# Binding a DUF3131 domain: side chains at a mixed surface

This site on a DUF3131 domain-containing protein from Cyanophyceae mixes aromatic and small aliphatic residues with charged groups and exposed loop backbone. A 90-residue helical minibinder must cover the nonpolar parts while giving the polar ones partners to replace water. Every structure and outcome here is computed, and none rests on a binding measurement.

Target: MGAVSQPVLNVSLPEQALAQAPPTASSTCGEIAAPLKPEEQVYAKSAWQYFVNNYQQNTGFTNSTGGYPSGTLWDIGNYLMALNSAMALNSAPLLNLIDQAEFDARLNKFLTGSSGLKLFENALANKVYNAATGQMVDDGNNPLEKEIGWSALDVGRILAAFHVIRTCHPQYADWMKGIVDNWQVARSLKDGQLYGATVLPDNKTLLVQEGRLSYEEYAAR

Starting binder: GREEARRAAERIIERYVDQEDPDPDLAEARERVLASLSRLADRLEHGARQAVLLLAAALYFEAKNLVRDRYPDLYDAVIAVIGPFLEEGR

Structure prediction before any mutation:
Amino acid sequence: MGAVSQPVLNVSLPEQALAQAPPTASSTCGEIAAPLKPEEQVYAKSAWQYFVNNYQQNTGFTNSTGGYPSGTLWDIGNYLMALNSAMALNSAPLLNLIDQAEFDARLNKFLTGSSGLKLFENALANKVYNAATGQMVDDGNNPLEKEIGWSALDVGRILAAFHVIRTCHPQYADWMKGIVDNWQVARSLKDGQLYGATVLPDNKTLLVQEGRLSYEEYAAR
Amino acid sequence: GREEARRAAERIIERYVDQEDPDPDLAEARERVLASLSRLADRLEHGARQAVLLLAAALYFEAKNLVRDRYPDLYDAVIAVIGPFLEEGR
Repeated sequence: MGAVSQPVLNVSLPEQALAQAPPTASSTCGEIAAPLKPEEQVYAKSAWQYFVNNYQQNTGFTNSTGGYPSGTLWDIGNYLMALNSAMALNSAPLLNLIDQAEFDARLNKFLTGSSGLKLFENALANKVYNAATGQMVDDGNNPLEKEIGWSALDVGRILAAFHVIRTCHPQYADWMKGIVDNWQVARSLKDGQLYGATVLPDNKTLLVQEGRLSYEEYAAR
Repeated sequence: GREEARRAAERIIERYVDQEDPDPDLAEARERVLASLSRLADRLEHGARQAVLLLAAALYFEAKNLVRDRYPDLYDAVIAVIGPFLEEGR
């Protein structure tokens, strides 16, 4: 890998060799052994309501802050994990958070929107996008002609979210793989460490070392 | 309040971050939940109310999926941190 290689940590399989692997354990996909208690059901409904109220139908993204249409890959990854979990909860006590038709509509819209995002240096998603339009923006949500870089931790989060969806909803796995295959994920890794990118005033890209907290998510790619 | 929640989140992270687990899937699940809790703790210091709510909502689903059945003490601790924010969001 030149490529991401092969830390042995939770990397089970490369994906071409792993097309045959079965889905992972049910806990990864959100099934639960014991029914939700009444308080947990209230929390599930409240938590899902954020993603109802802040959904951006034009792009399939969600706002990172209610009423403010800015989004990072961390927040988008969180949305994808919540979407998967809300769907899974319908197989436990009946909460009716989301039905299959709405799940499919949201995921299709998201994948269509993600396929159209412009990438920093044609490699990785920019740090921030406008969730309503899909346009690259700065931290103040102002449109940019020039990208501001990427966050390796945020890339790791969305890679983990893609892994969950690909595992638990195999009908979407090839589409999601195709999106990630267009990303130059290896540029966020050097000598086993995570590197973000930022753009200096002279238009040069500076790599900035980040922690290893999300390294397992990269290895699962 | 937020300061209590932030301190509780940091104590949870400190308690669990160095534990060994021979099951690599369970170790990864714990790491994901702790990473999410760390991002929430950072956001609790100065983040907007709705940004905290986003992270609390996402963490609920993640904790339920990954640790409720196999790390119930961690799950309960996380729920205690985020529950008040979820109640405010109703």

Substitutions are always in the binder, and each trial is compared with the best design so far.

## 1. Y60→H/K64→S

Y60→H/K64→S is predicted to destabilize the complex severely. In binder helix 3, Y60 lies against target Y43, A44 and A47 and hydrogen-bonds to the E40 backbone, while K64 reaches target L36, L89 and the G30 backbone. The variant has no reliable pose. Shorter side chains may leave both patches uncovered, but their effects cannot be separated.

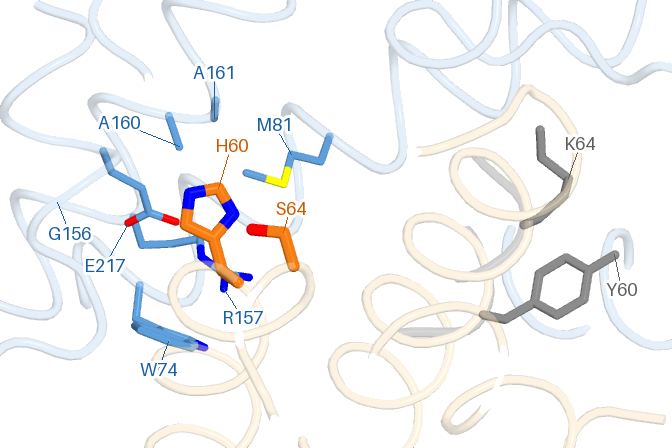
Y60→H/K64→S overlaid on the earlier pose, with old side chains gray, new ones orange and target residues, including W74, M81 and R157, blue. Here and below, any dashes link polar atoms that lie close in one sampled model; only those that persist from model to model count as bonds in the text.

## 2. Y60→D

Alone, Y60→D is expected to reduce affinity sharply, again leaving no dependable pose. Aspartate probably cannot replace the ring's nonpolar cover, and it would bring negative charge near target E40.

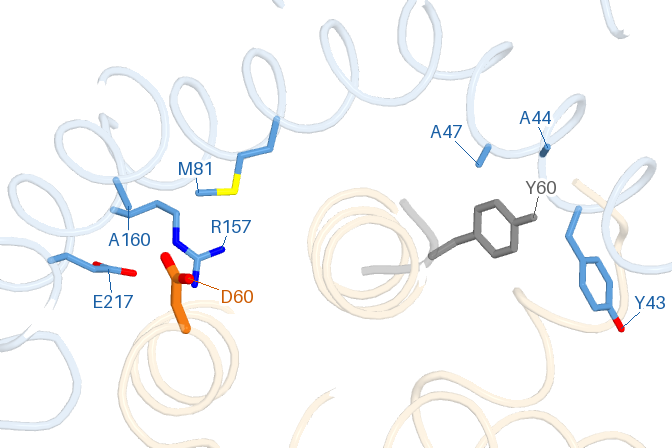
Y60→D overlaid on the earlier pose, with target Y43, A44 and A47 among those drawn.

## 3. E62→P

A large predicted destabilization follows E62→P. Binder E62 forms a salt bridge with target R157 and rests on M81; with proline, the binder cannot be placed reliably. Proline removes the charge and lacks the backbone NH that helix 3 needs, so either could be responsible.

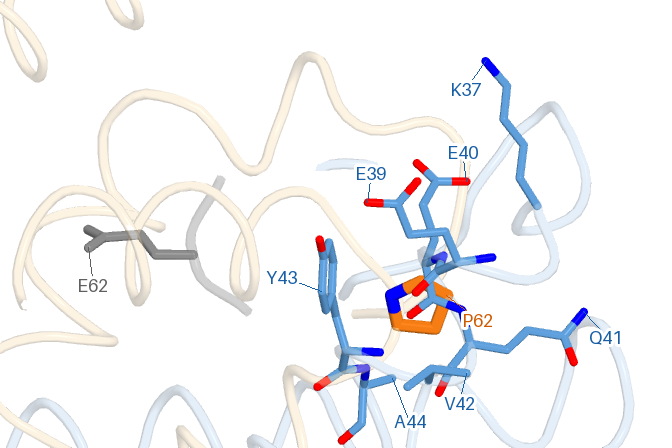
E62→P overlaid on the earlier pose, with target K37, E40 and Y43 among those drawn.

## 4. A58→T

A58→T is predicted to stabilize the complex and is carried forward. Both side chains sit against target N78 from helix 3. Threonine may fill a little more space, but the unchanged partner leaves the gain unexplained.

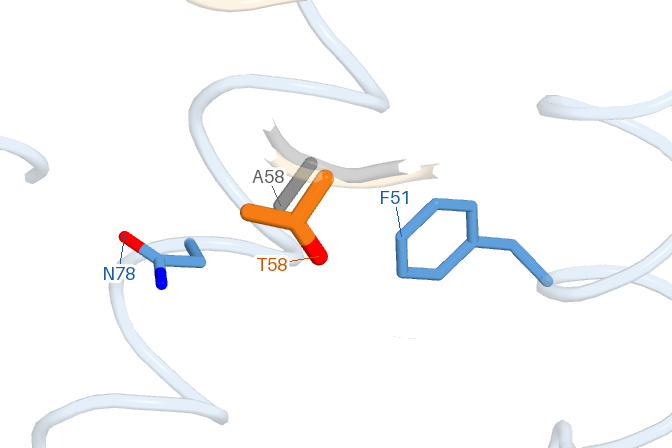
A58→T with target F51 and N78.

## 5. Q50→H/R70→Q

With Q50→H/R70→Q, expected affinity is essentially unchanged, and neither is kept. In helix 3, H50 touches target T65 as well as the G66 that glutamine reaches. Binder position 70 has no lasting target contact either way.

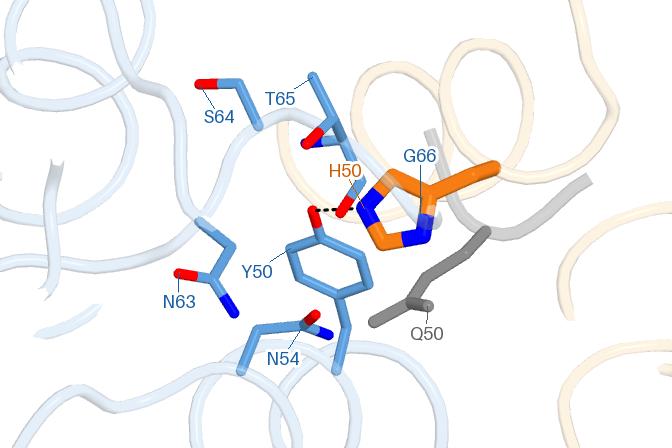
Q50→H with target Y50, T65 and G66.

## 6. Q50→D/Y60→F

Q50→D/Y60→F is expected to enhance affinity, and both join T58 in the best design so far. Binder D50 stays against target G66. F60 keeps target Y43 and A44 but gives up A47 and the hydrogen bond to the E40 backbone, suggesting that the ring matters more than the hydroxyl. The gain comes despite binder R32 approaching the like-charged target R157, and cannot be assigned to either substitution alone.

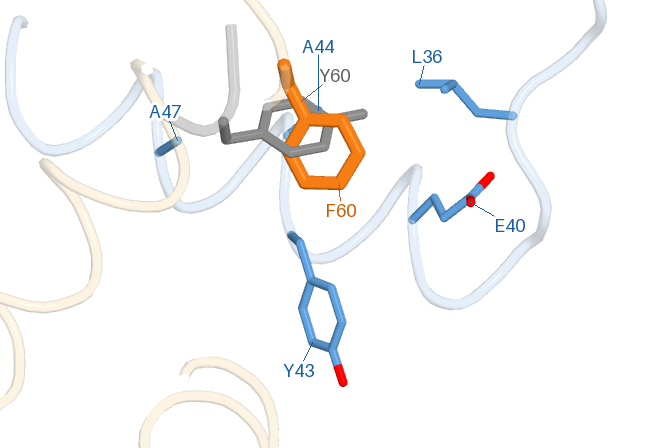
Y60→F with target E40, Y43, A44 and A47.

## 7. T58→A

The reversion T58→A is predicted to stabilize the complex further and is kept. Threonine now only grazes target N78, whereas alanine settles against it. Binder F61 gains target A86, R68 gains L36, and D69 hydrogen-bonds to the A33 backbone. Binder R32 leaves target R157, though binder L54 loses target F51. Helix 3 may seat better with the smaller residue here; given trial 4, that preference seems to depend on positions 50 and 60.

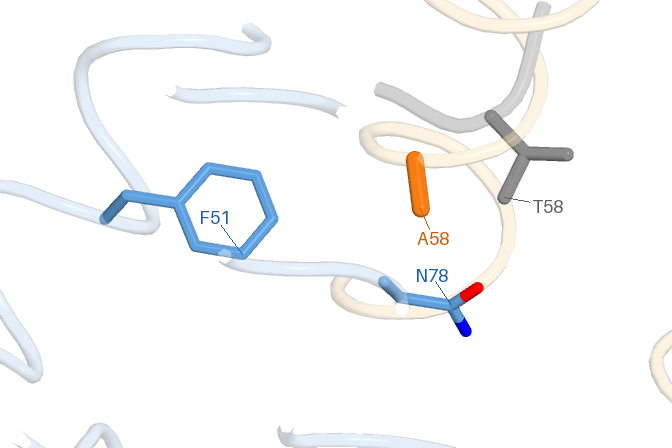
T58→A with target F51 and N78.

## 8. N65→D/E87→A

N65→D/E87→A has no clear predicted effect on stability and is dropped. In helix 3, D65 keeps asparagine's hydrogen bond to target S85 but trades the one to the T28 backbone for contact with G30. In helix 4, A87 loses glutamate's hydrogen bond to target Y43 and hardly reaches the ring. Both lost bonds look dispensable, unless the substitutions offset each other.

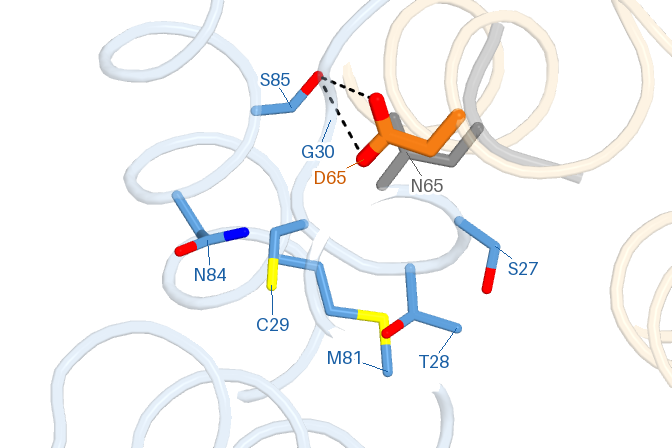
N65→D with target T28, G30 and S85.

## 9. F61→R

Expected affinity falls steeply with F61→R. From helix 3, F61 fills a largely nonpolar pocket of target A47, W48, A82, S85, A86 and L97. Arginine keeps only A82 and S85, adding a hydrogen bond to the A44 backbone. The pose shifts, and binder K64 loses target G30, I32 and S85. A new hydrogen bond apparently cannot repay lost packing and a charge in this pocket.

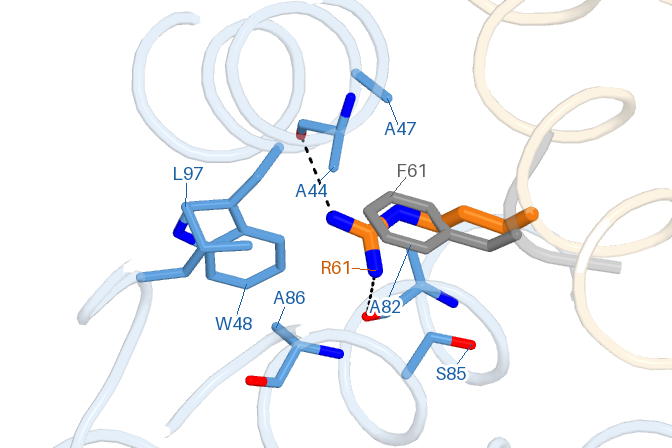
F61→R with target A44, W48, A82, S85 and L97.

## 10. D50→N

D50→N is predicted to destabilize the complex, so aspartate stays. Both residues touch target T65 and G66, although binder K64 loses its hydrogen bond to target S85 in the variant. Their similar shapes point to a role for the negative charge, but the local contacts do not show why.

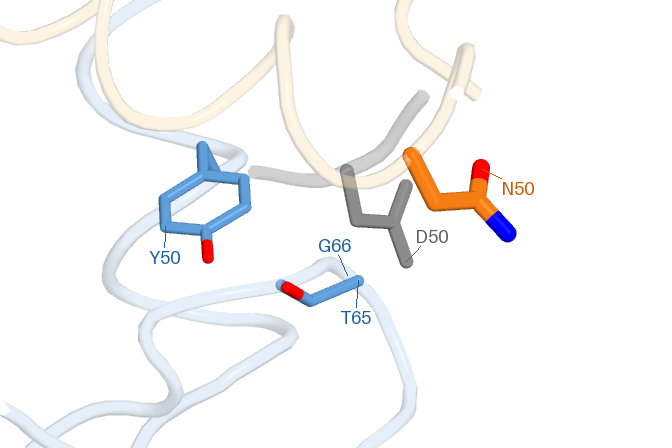
D50→N with target Y50, T65 and G66.

## 11. N65→S

N65→S leaves expected affinity about level and is not adopted. Serine keeps the hydrogen bond to target S85 and loses the one to the T28 backbone. Meanwhile, binder F61 gains target F51 and a backbone hydrogen bond to S85, and binder R68 gains target I32. As in trial 8, a small polar partner for S85 seems sufficient.

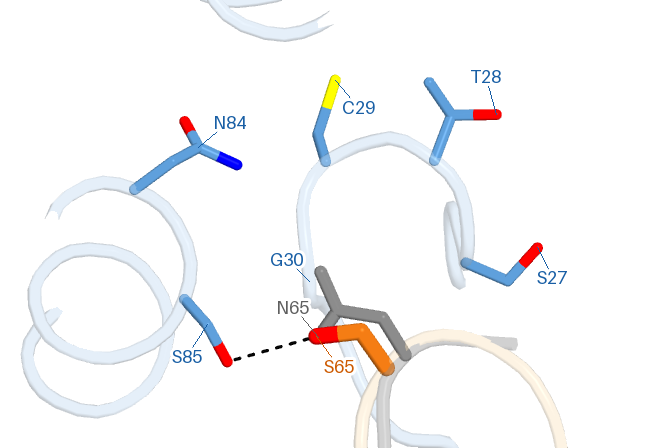
N65→S with target T28 and S85.

## 12. R90→S

Predicted stability holds steady with R90→S, which is not kept. The binder's terminal arginine has no persistent target contact in this design, and serine only brushes target S46. Binder D69 picks up target I32 without evident benefit.

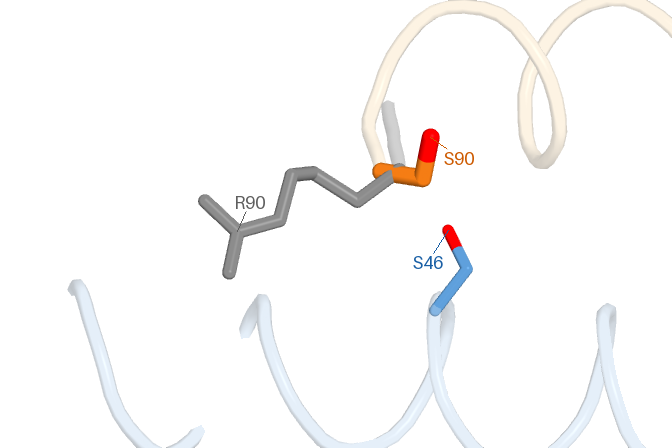
R90→S with target S46.

## 13. E28→D

For E28→D, no appreciable change in affinity is expected, and glutamate stays. Shortening this helix 2 side chain adds contact with target E216 but leaves the like charges close, so any repulsion probably persists. Binder F61 and D69 gain contacts with target S85 and I32, respectively, to no clear effect.

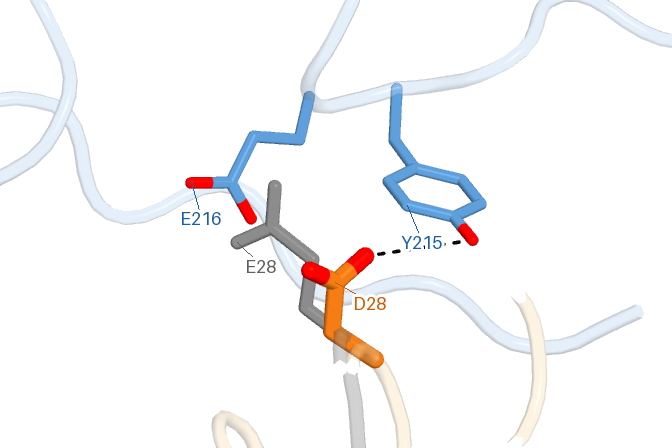
E28→D with target Y215 and E216.

## 14. A35→I/F61→H

A35→I/F61→H is predicted to destabilize the complex greatly. In helix 2, I35 rests on target W74, which alanine only skims. H61 hydrogen-bonds to target S85 but loses W48, A86 and L97, and binder R43 loses its salt bridge to target D75. Trial 9 makes the poorly filled pocket a likely cause, though isoleucine may contribute.

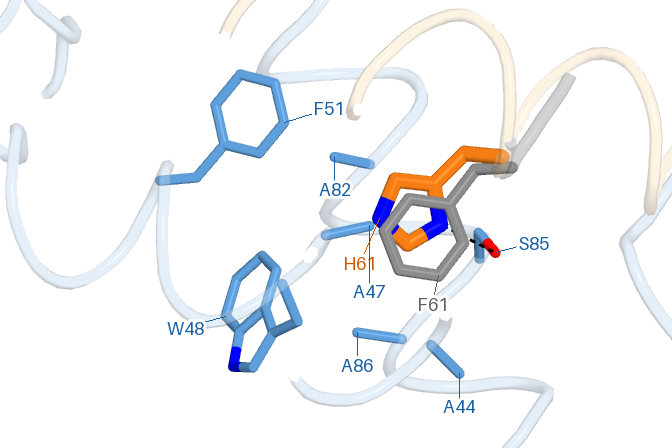
F61→H with target A47, W48, S85 and A86.

## 15. L86→Y

L86→Y is expected to reduce affinity markedly. From helix 4, leucine lies against target Y43 and A47, and its backbone hydrogen-bonds to S46. Tyrosine touches these same residues but loses the hydrogen bond, and binder E87 no longer rests on target Y43. The larger ring may push the helix out of place.

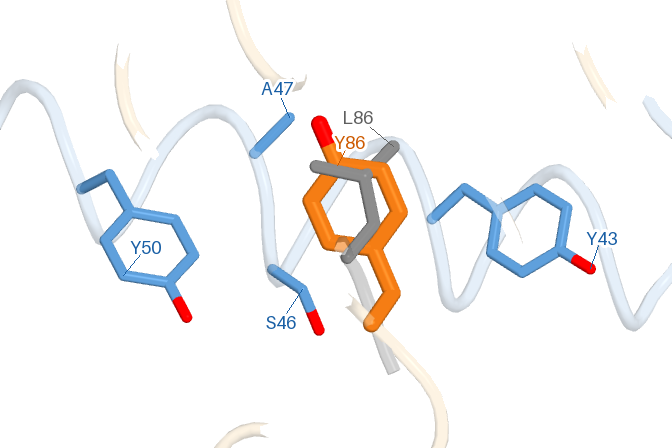
L86→Y with target Y43, S46, A47 and Y50.

## 16. A63→D

The prediction for A63→D is a strongly destabilized complex. Neither residue makes sustained target contact, yet the pose moves: binder D50 loses target G66, and F61 loses A86 and L97. The effect is presumably indirect, with aspartate disturbing helix 3 or its packing within the binder.

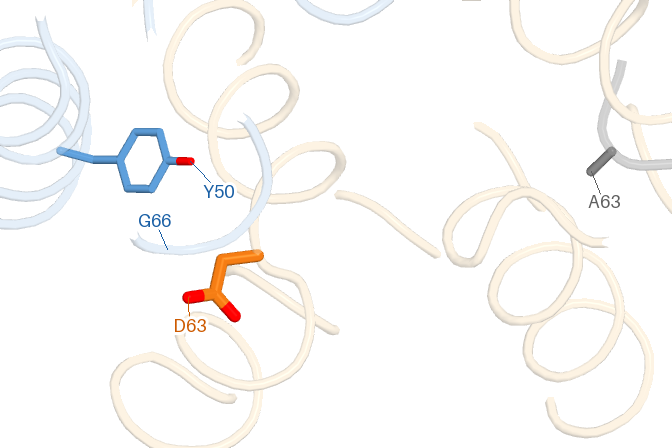
A63→D with the old binder overlaid on the new pose, showing target Y50 and G66.

## What the target wants

The best design overall comes from trial 7 and differs from the start only by Q50→D/Y60→F. Its interface is modelled confidently, and its predicted affinity is far higher.

Final binder: GREEARRAAERIIERYVDQEDPDPDLAEARERVLASLSRLADRLEHGARDAVLLLAAALFFEAKNLVRDRYPDLYDAVIAVIGPFLEEGR

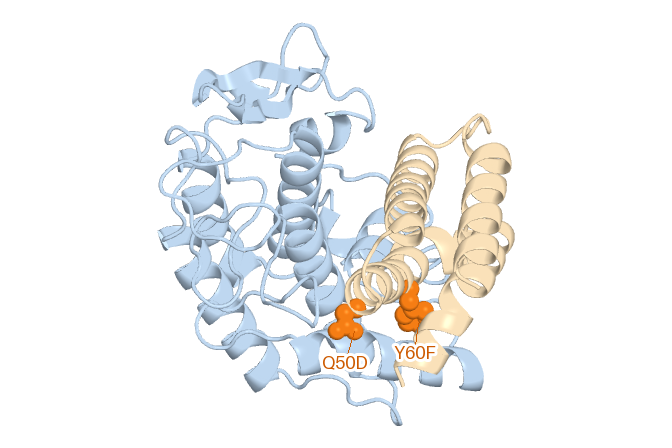
The final complex, with the target pale blue, the binder pale orange and side chains that differ from the start as orange spheres.

The predictions favor a nonpolar center on binder helix 3: F61 in the pocket by target W48 and L97, and an aromatic ring at 60 over target Y43, A44 and A47. With F60, they favor aspartate at 50 beside target T65 and G66, and alanine at 58 against target N78. Leucine suits helix 4 position 86.

Polar contacts surround this center. Binder R39, R43, E62 and R68 pair with target D154, D75, R157 and E40, respectively, and binder K64 and D69 grip loop backbone, though their individual contributions are not isolated. Position 65 accepts small polar partners for target S85, and 90 tolerates serine.

The predictions argue against charged or polar replacements at 60 and 61, tyrosine at 86, proline at 62, and aspartate at 63, even though that position makes no steady contact with the target.